The target is the bacterial toxin Doc (death on curing protein).

Target sequence: MACEFHPAANGELFDAVTYYDSINLDLGNQFIQEVEQALDRIEQYPQAWAALSENTRRCRLQSFPYGVVYQVAAQGILIVAIMHLQRKPGYWSDRFT

Starting nanobody, numbered sequentially rather than by an antibody scheme: QVQLQESGGGLVQAGGSLRLSCAASGRTSSYDNMGWYRQAPGKEREFVATINKDGNTDYADSVKGRFTISRDNAKNTVYLQMNSLKPEDTAVYYCAAAYKFISRDSFRNPEGVNYWGQGTQVTVSS

Folding the sequences together gives this model.
Amino acid sequence: MACEFHPAANGELFDAVTYYDSINLDLGNQFIQEVEQALDRIEQYPQAWAALSENTRRCRLQSFPYGVVYQVAAQGILIVAIMHLQRKPGYWSDRFT
Amino acid sequence: QVQLQESGGGLVQAGGSLRLSCAASGRTSSYDNMGWYRQAPGKEREFVATINKDGNTDYADSVKGRFTISRDNAKNTVYLQMNSLKPEDTAVYYCAAAYKFISRDSFRNPEGVNYWGQGTQVTVSS
């Protein structure tokens, strides 16, 4: 299944990478790599991760306090958020179509 | 972080040609689609062309057959050869890049772009 990013999730990705780059460029690189790895696992096993709601799931990154929030739809996988784990689940609720 | 530097803009007569270049630096292994957008005065920024590291291209209908995008992966540089230029091609041209997990279809919208250059002016006089 192909993954597509909601524009707001792409923005959250960019913001997170920018934050880690400000600390250490290797951390920004590692963040991008872990997101890519999470997307690969989601594409291979879209139903494997814990459900957050009836149609959303979250795959946590290994080294960062972030999760990839996604929805499995008939057309493929929508990446709804790149979520910092301290945020309240559901803040992305207006991103569904 | 990724930095995109455009060059090659300028003034040209209608029917003429220009070649734009965009050199990318920083984390170049993390992105795949690179390309060009343009923005004319009073208009929204619009997609022009994209190319990925495998050489697969896509073009806006308005430039097909006249513009050719190409890529030198060793130099991390993307080129836009613009032939048969028209006054309506006058715009600021922006280099754009996206992470390799962003689809080519998403790259056709500005929200699918992760990095932008500063822009280079192209002016086509009649």

All structures here are modelled, and every verdict on binding is a prediction drawn from them, not a measurement.

## Round 1: I102N

Problem: What does I102N, in the binder's CDR3, do to the starting design?

Solution: The modelled interaction gets weaker. Binder I102 rests against target F5, whereas the asparagine variant cannot be placed reliably. A polar amide probably suits that aromatic ring poorly. The starting design remains the baseline.

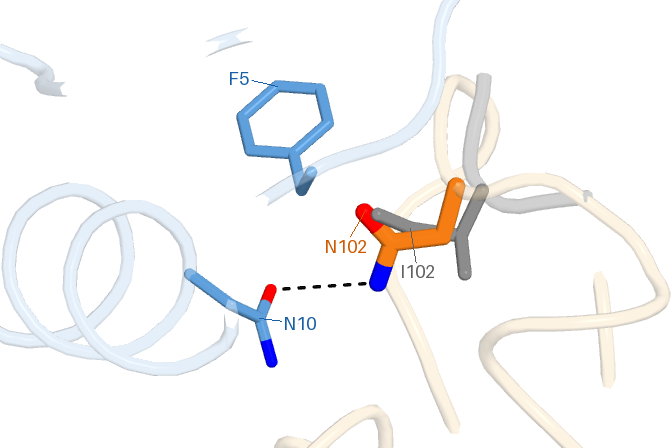
I102N beside target F5 and N10, with the old side chain gray, the new one orange and target residues blue. Throughout, dashed lines are the polar contacts of just the one model drawn; only those that persist from model to model count as bonds in the text.

## Round 2: R27Y/Y99L

Problem: How does R27Y/Y99L, spanning CDR1 and CDR3, fare?

Solution: It is strongly disfavored by the calculation, with no dependable binding arrangement. In the baseline, binder R27 forms a salt bridge with target D21, hydrogen-bonds to N29 and touches I32, while binder Y99 meets target L13 and I32. This round cannot apportion the blame.

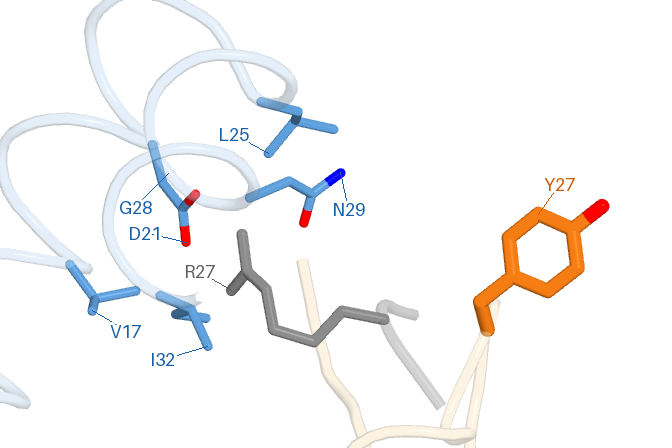
R27Y, overlaid on the earlier design's pose, near target D21, N29 and I32.

## Round 3: G112Y

Problem: What happens when G112Y puts a ring into CDR3?

Solution: The modelled interface improves, and G112Y enters the baseline. Glycine only grazes target N10. Tyrosine lies against target F5, H6, P7 and N10 and hydrogen-bonds to the F5 backbone, while its own backbone bonds to N10. It appears to fill unused space. Binder Y99 also trades target I32 for F14.

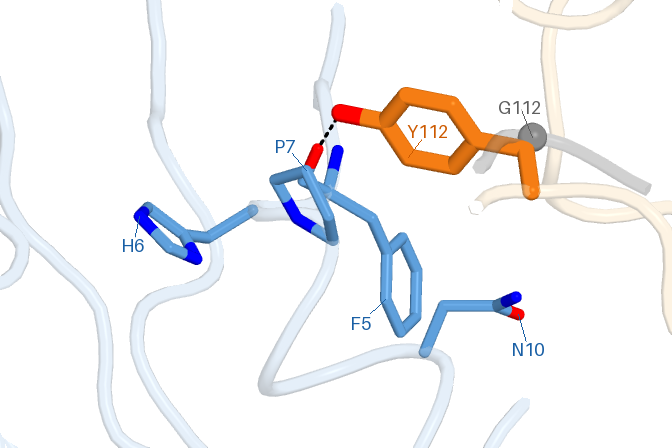
G112Y with target F5, H6, P7 and N10.

## Round 4: Y99L

Problem: What does the CDR3 swap Y99L do alone?

Solution: Predicted binding is essentially unchanged, so the baseline stands. Leucine covers target L13 and F14 as tyrosine does, suggesting that a hydrophobic side chain suffices. This points to R27Y as the trouble in round 2, though the baseline has since changed.

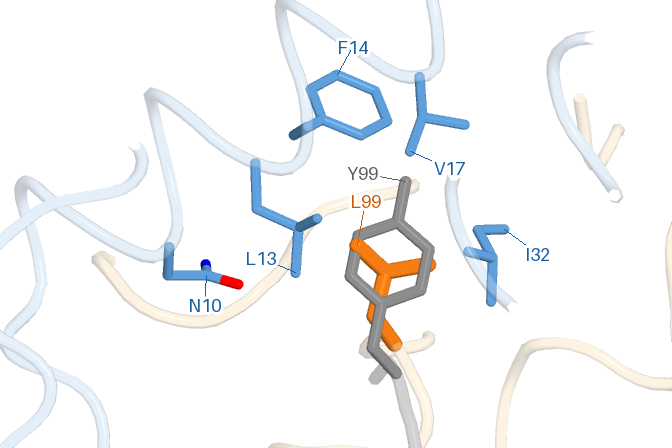
Y99L near target L13 and F14.

## Round 5: N56S/N109D

Problem: How does the design respond to N56S/N109D, in CDR2 and CDR3?

Solution: The pair is predicted to diminish binding and is dropped. Neither position touches the target consistently, before or after, so contacts do not explain the result.

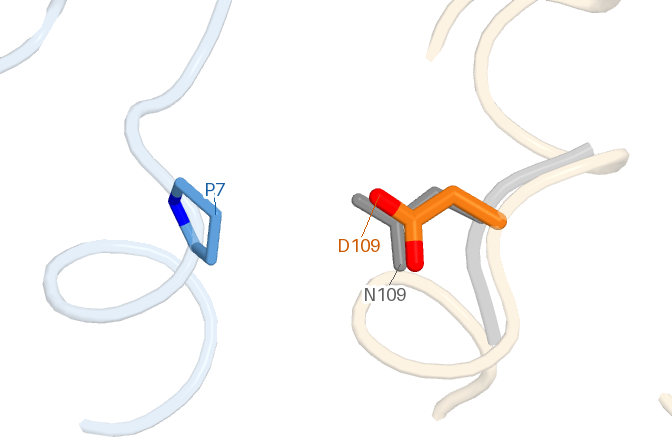
N109D with target P7.

## Round 6: K100V

Problem: What follows when K100V shortens a CDR3 side chain?

Solution: The modelled interface deteriorates. Valine still touches target E36 but cannot make lysine's salt bridge with it, a likely cause of the decline. Binder S30, I102 and N114 lose contacts too. Lysine stays.

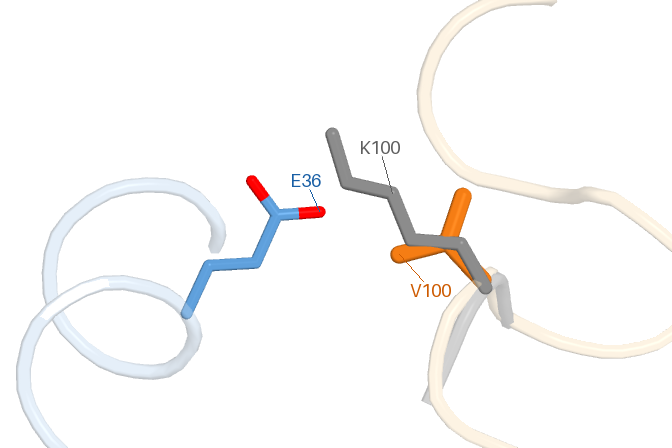
K100V beside target E36.

## Round 7: Y99F/K100R

Problem: What comes of the conservative CDR3 pair Y99F/K100R?

Solution: The modelled interaction holds about level, and neither swap is kept. Phenylalanine retains target L13 and F14 and adds V17. Arginine preserves the salt bridge to target E36 but gives up lysine's packing there. The effects may be small, or may cancel.

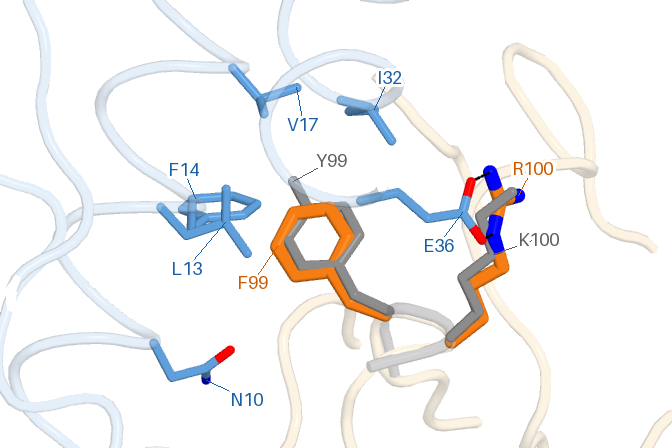
Y99F/K100R with target L13, F14, V17 and E36.

## Round 8: K100P/R104I

Problem: How does K100P/R104I, also in CDR3, compare with the baseline?

Solution: It is disfavored by the calculation and set aside. Proline touches target E36 without a salt bridge, and binder position 104 has no lasting contact either way. The parallel with K100V suggests that the lost charge pairing matters, although neither swap is tested alone.

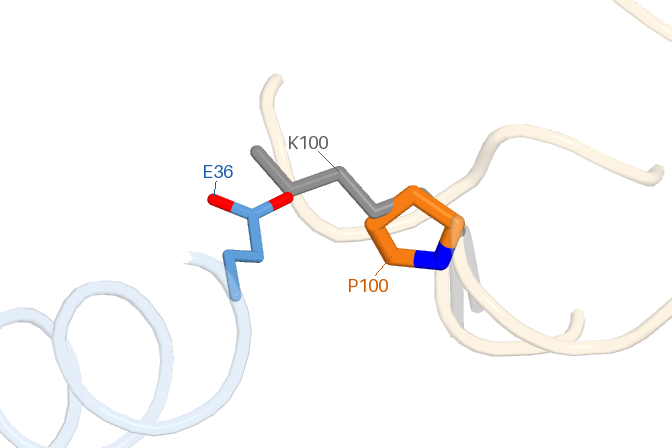
K100P beside target E36.

## Round 9: Y99R

Problem: What happens when Y99R adds a positive charge to CDR3?

Solution: The modelled interaction gets much weaker, and no trustworthy pose emerges. Tyrosine, which stays, sits against target L13 and F14. That hydrophobic surface probably offers nothing to repay the cost of stripping water from a charged group.

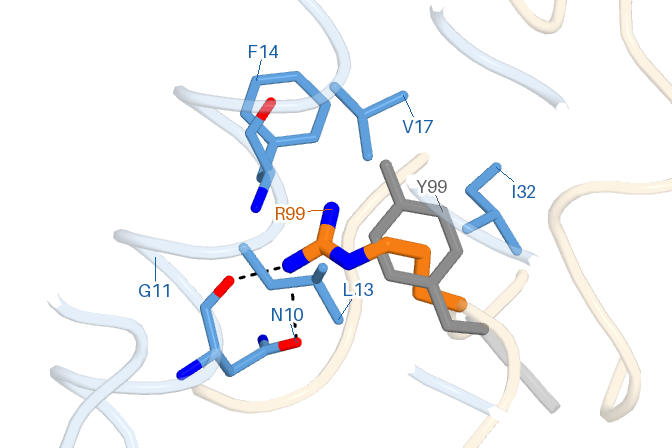
Y99R near target L13, F14 and V17.

## Round 10: R27K

Problem: R27K exchanges one basic residue for another in CDR1. What is the effect?

Solution: The swap is predicted to diminish binding and is rejected. Lysine keeps the salt bridge to target D21 and still touches N29, but loses the N29 hydrogen bond and the contacts with G28 and I32. Arginine's broad guanidinium group seems to supply more than charge.

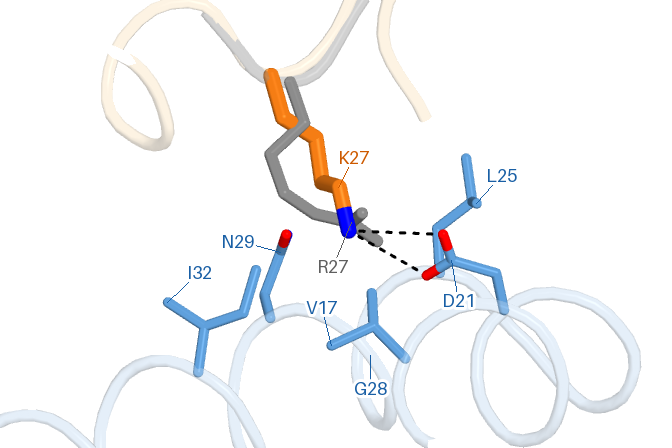
R27K with target D21, G28, N29 and I32.

## Round 11: R27I

Problem: And what of R27I, a branched hydrocarbon at the same position?

Solution: The modelled interface deteriorates sharply, leaving the variant's placement uncertain and the baseline as it is. Isoleucine can make neither the salt bridge to target D21 nor the side-chain hydrogen bond to N29, which plausibly explains the fall.

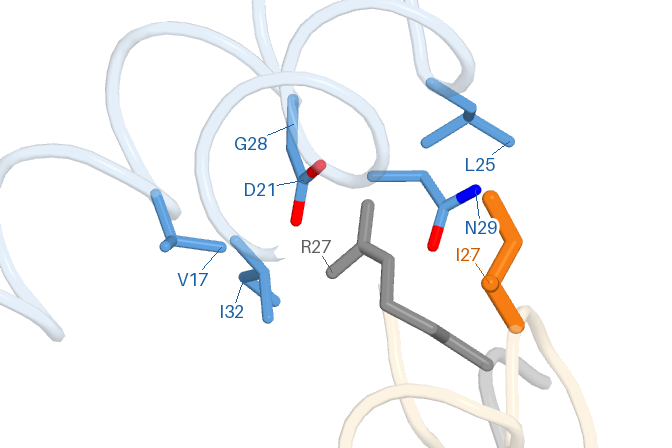
R27I near target D21, N29 and I32.

## Round 12: S106G

Problem: What does removing a small CDR3 side chain with S106G do?

Solution: The modelled interaction gets weaker, so serine stays. It only brushes target E4 in the baseline, and glycine has no persistent contact. So small a loss explains little, though added loop flexibility may contribute.

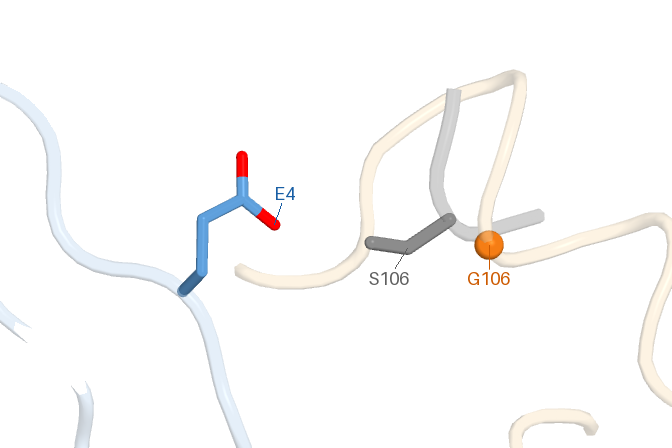
S106G with target E4.

## Round 13: R27F

Problem: How does the aromatic CDR1 swap R27F fare?

Solution: The calculation disfavors it, and arginine remains. Phenylalanine leans on target N29 and I32 but lacks the D21 salt bridge and the N29 hydrogen bond. Packing alone apparently cannot replace those polar links.

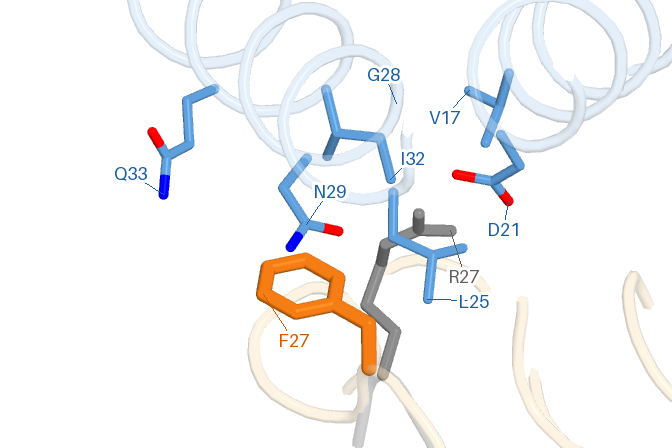
R27F beside target D21, N29 and I32.

## Round 14: E111L

Problem: What happens when E111L removes a negative charge from CDR3?

Solution: Predicted binding hardly moves, and the swap is not adopted. Both side chains lie against target P7, so charge seems unimportant here. Leucine's backbone adds a hydrogen bond to target N10 without evident benefit.

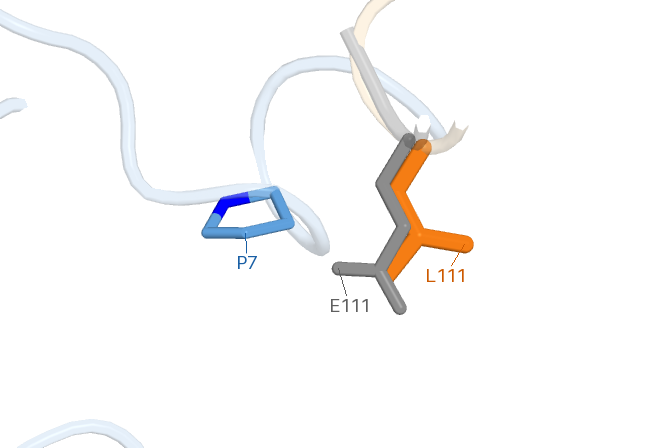
E111L beside target P7.

## Round 15: Y99F/R104I

Problem: What results from combining two earlier CDR3 swaps as Y99F/R104I?

Solution: The pair is predicted to boost binding, and both join the baseline. Phenylalanine again adds target V17 to L13 and F14, while binder position 104 still has no steady partner. Round 7 shows the same added contact with no net gain, so neither swap can claim the credit alone.

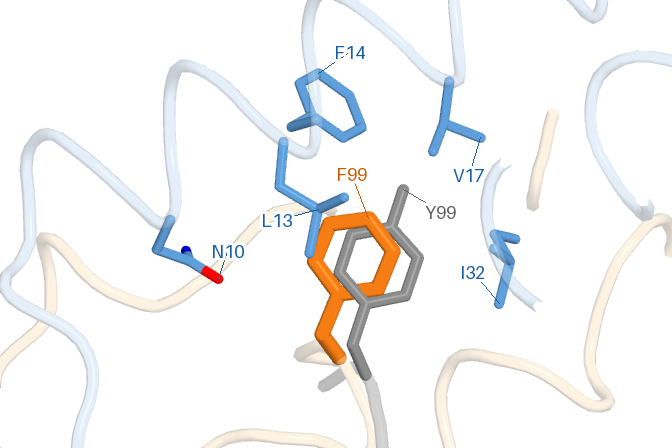
Y99F with target L13, F14 and V17.

## Round 16: F101R

Problem: What happens when F101R replaces a CDR3 ring with a charged side chain?

Solution: It is strongly favored by the calculation and is kept. Phenylalanine contacts target F5, L13, I32, E36 and L39. Arginine retains L39 and forms salt bridges with target D40 and E43, probably because its long stem can cross hydrophobic surface and deliver a charge to the acids beyond.

Meanwhile, binder F99 leaves target F14 and V17 and gains F5, perhaps covering for the departed ring. Binder S30 gains a hydrogen bond to target E36, and binder Y31 meets target I32.

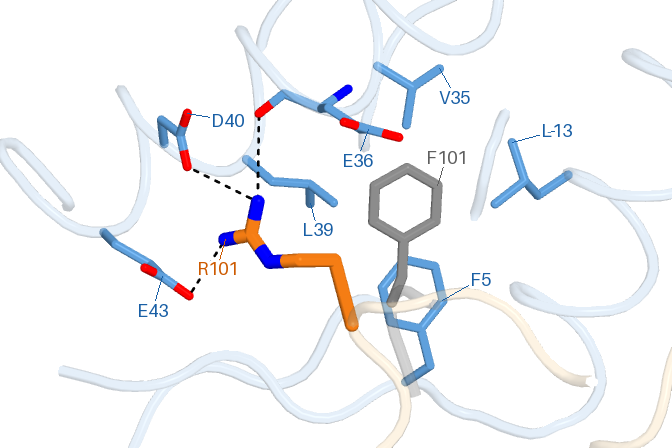
F101R with target F5, L39, D40 and E43.

## What Doc wants from a binder

The best design carries Y99F/F101R/R104I/G112Y. Its interface is modelled with confidence, and its predicted binding is far stronger than the starting design's.

Final sequence: QVQLQESGGGLVQAGGSLRLSCAASGRTSSYDNMGWYRQAPGKEREFVATINKDGNTDYADSVKGRFTISRDNAKNTVYLQMNSLKPEDTAVYYCAAAFKRISIDSFRNPEYVNYWGQGTQVTVSS

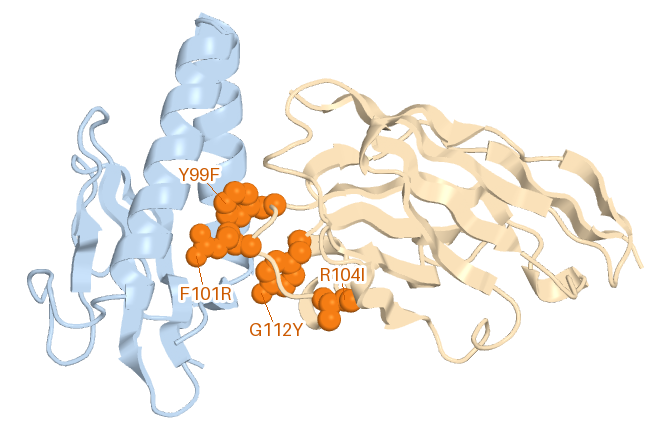
The whole final complex, with the target pale blue, the binder pale orange and side chains that differ from the start as orange spheres.

The predictions favor positive side chains facing the acids on Doc's helices: arginine at binder position 27 for target D21 and nearby N29, lysine or possibly arginine at 100 for target E36, and arginine at 101 for target D40 and E43.

They also favor hydrophobic cover alongside those charges. Binder F99 ends up against target F5, L13, I32, E36 and L39, binder I102 against target F5, and binder Y115 against target F14. Tyrosine at binder position 112 combines packing and hydrogen bonding along target F5 to N10.

The calculations argue against replacing binder R27, even with lysine, and against putting arginine at 99, removing the charge at 100, or using asparagine at 102 or glycine at 106. They also disfavor N56S/N109D, a reminder that swaps without direct contacts can still carry a predicted cost.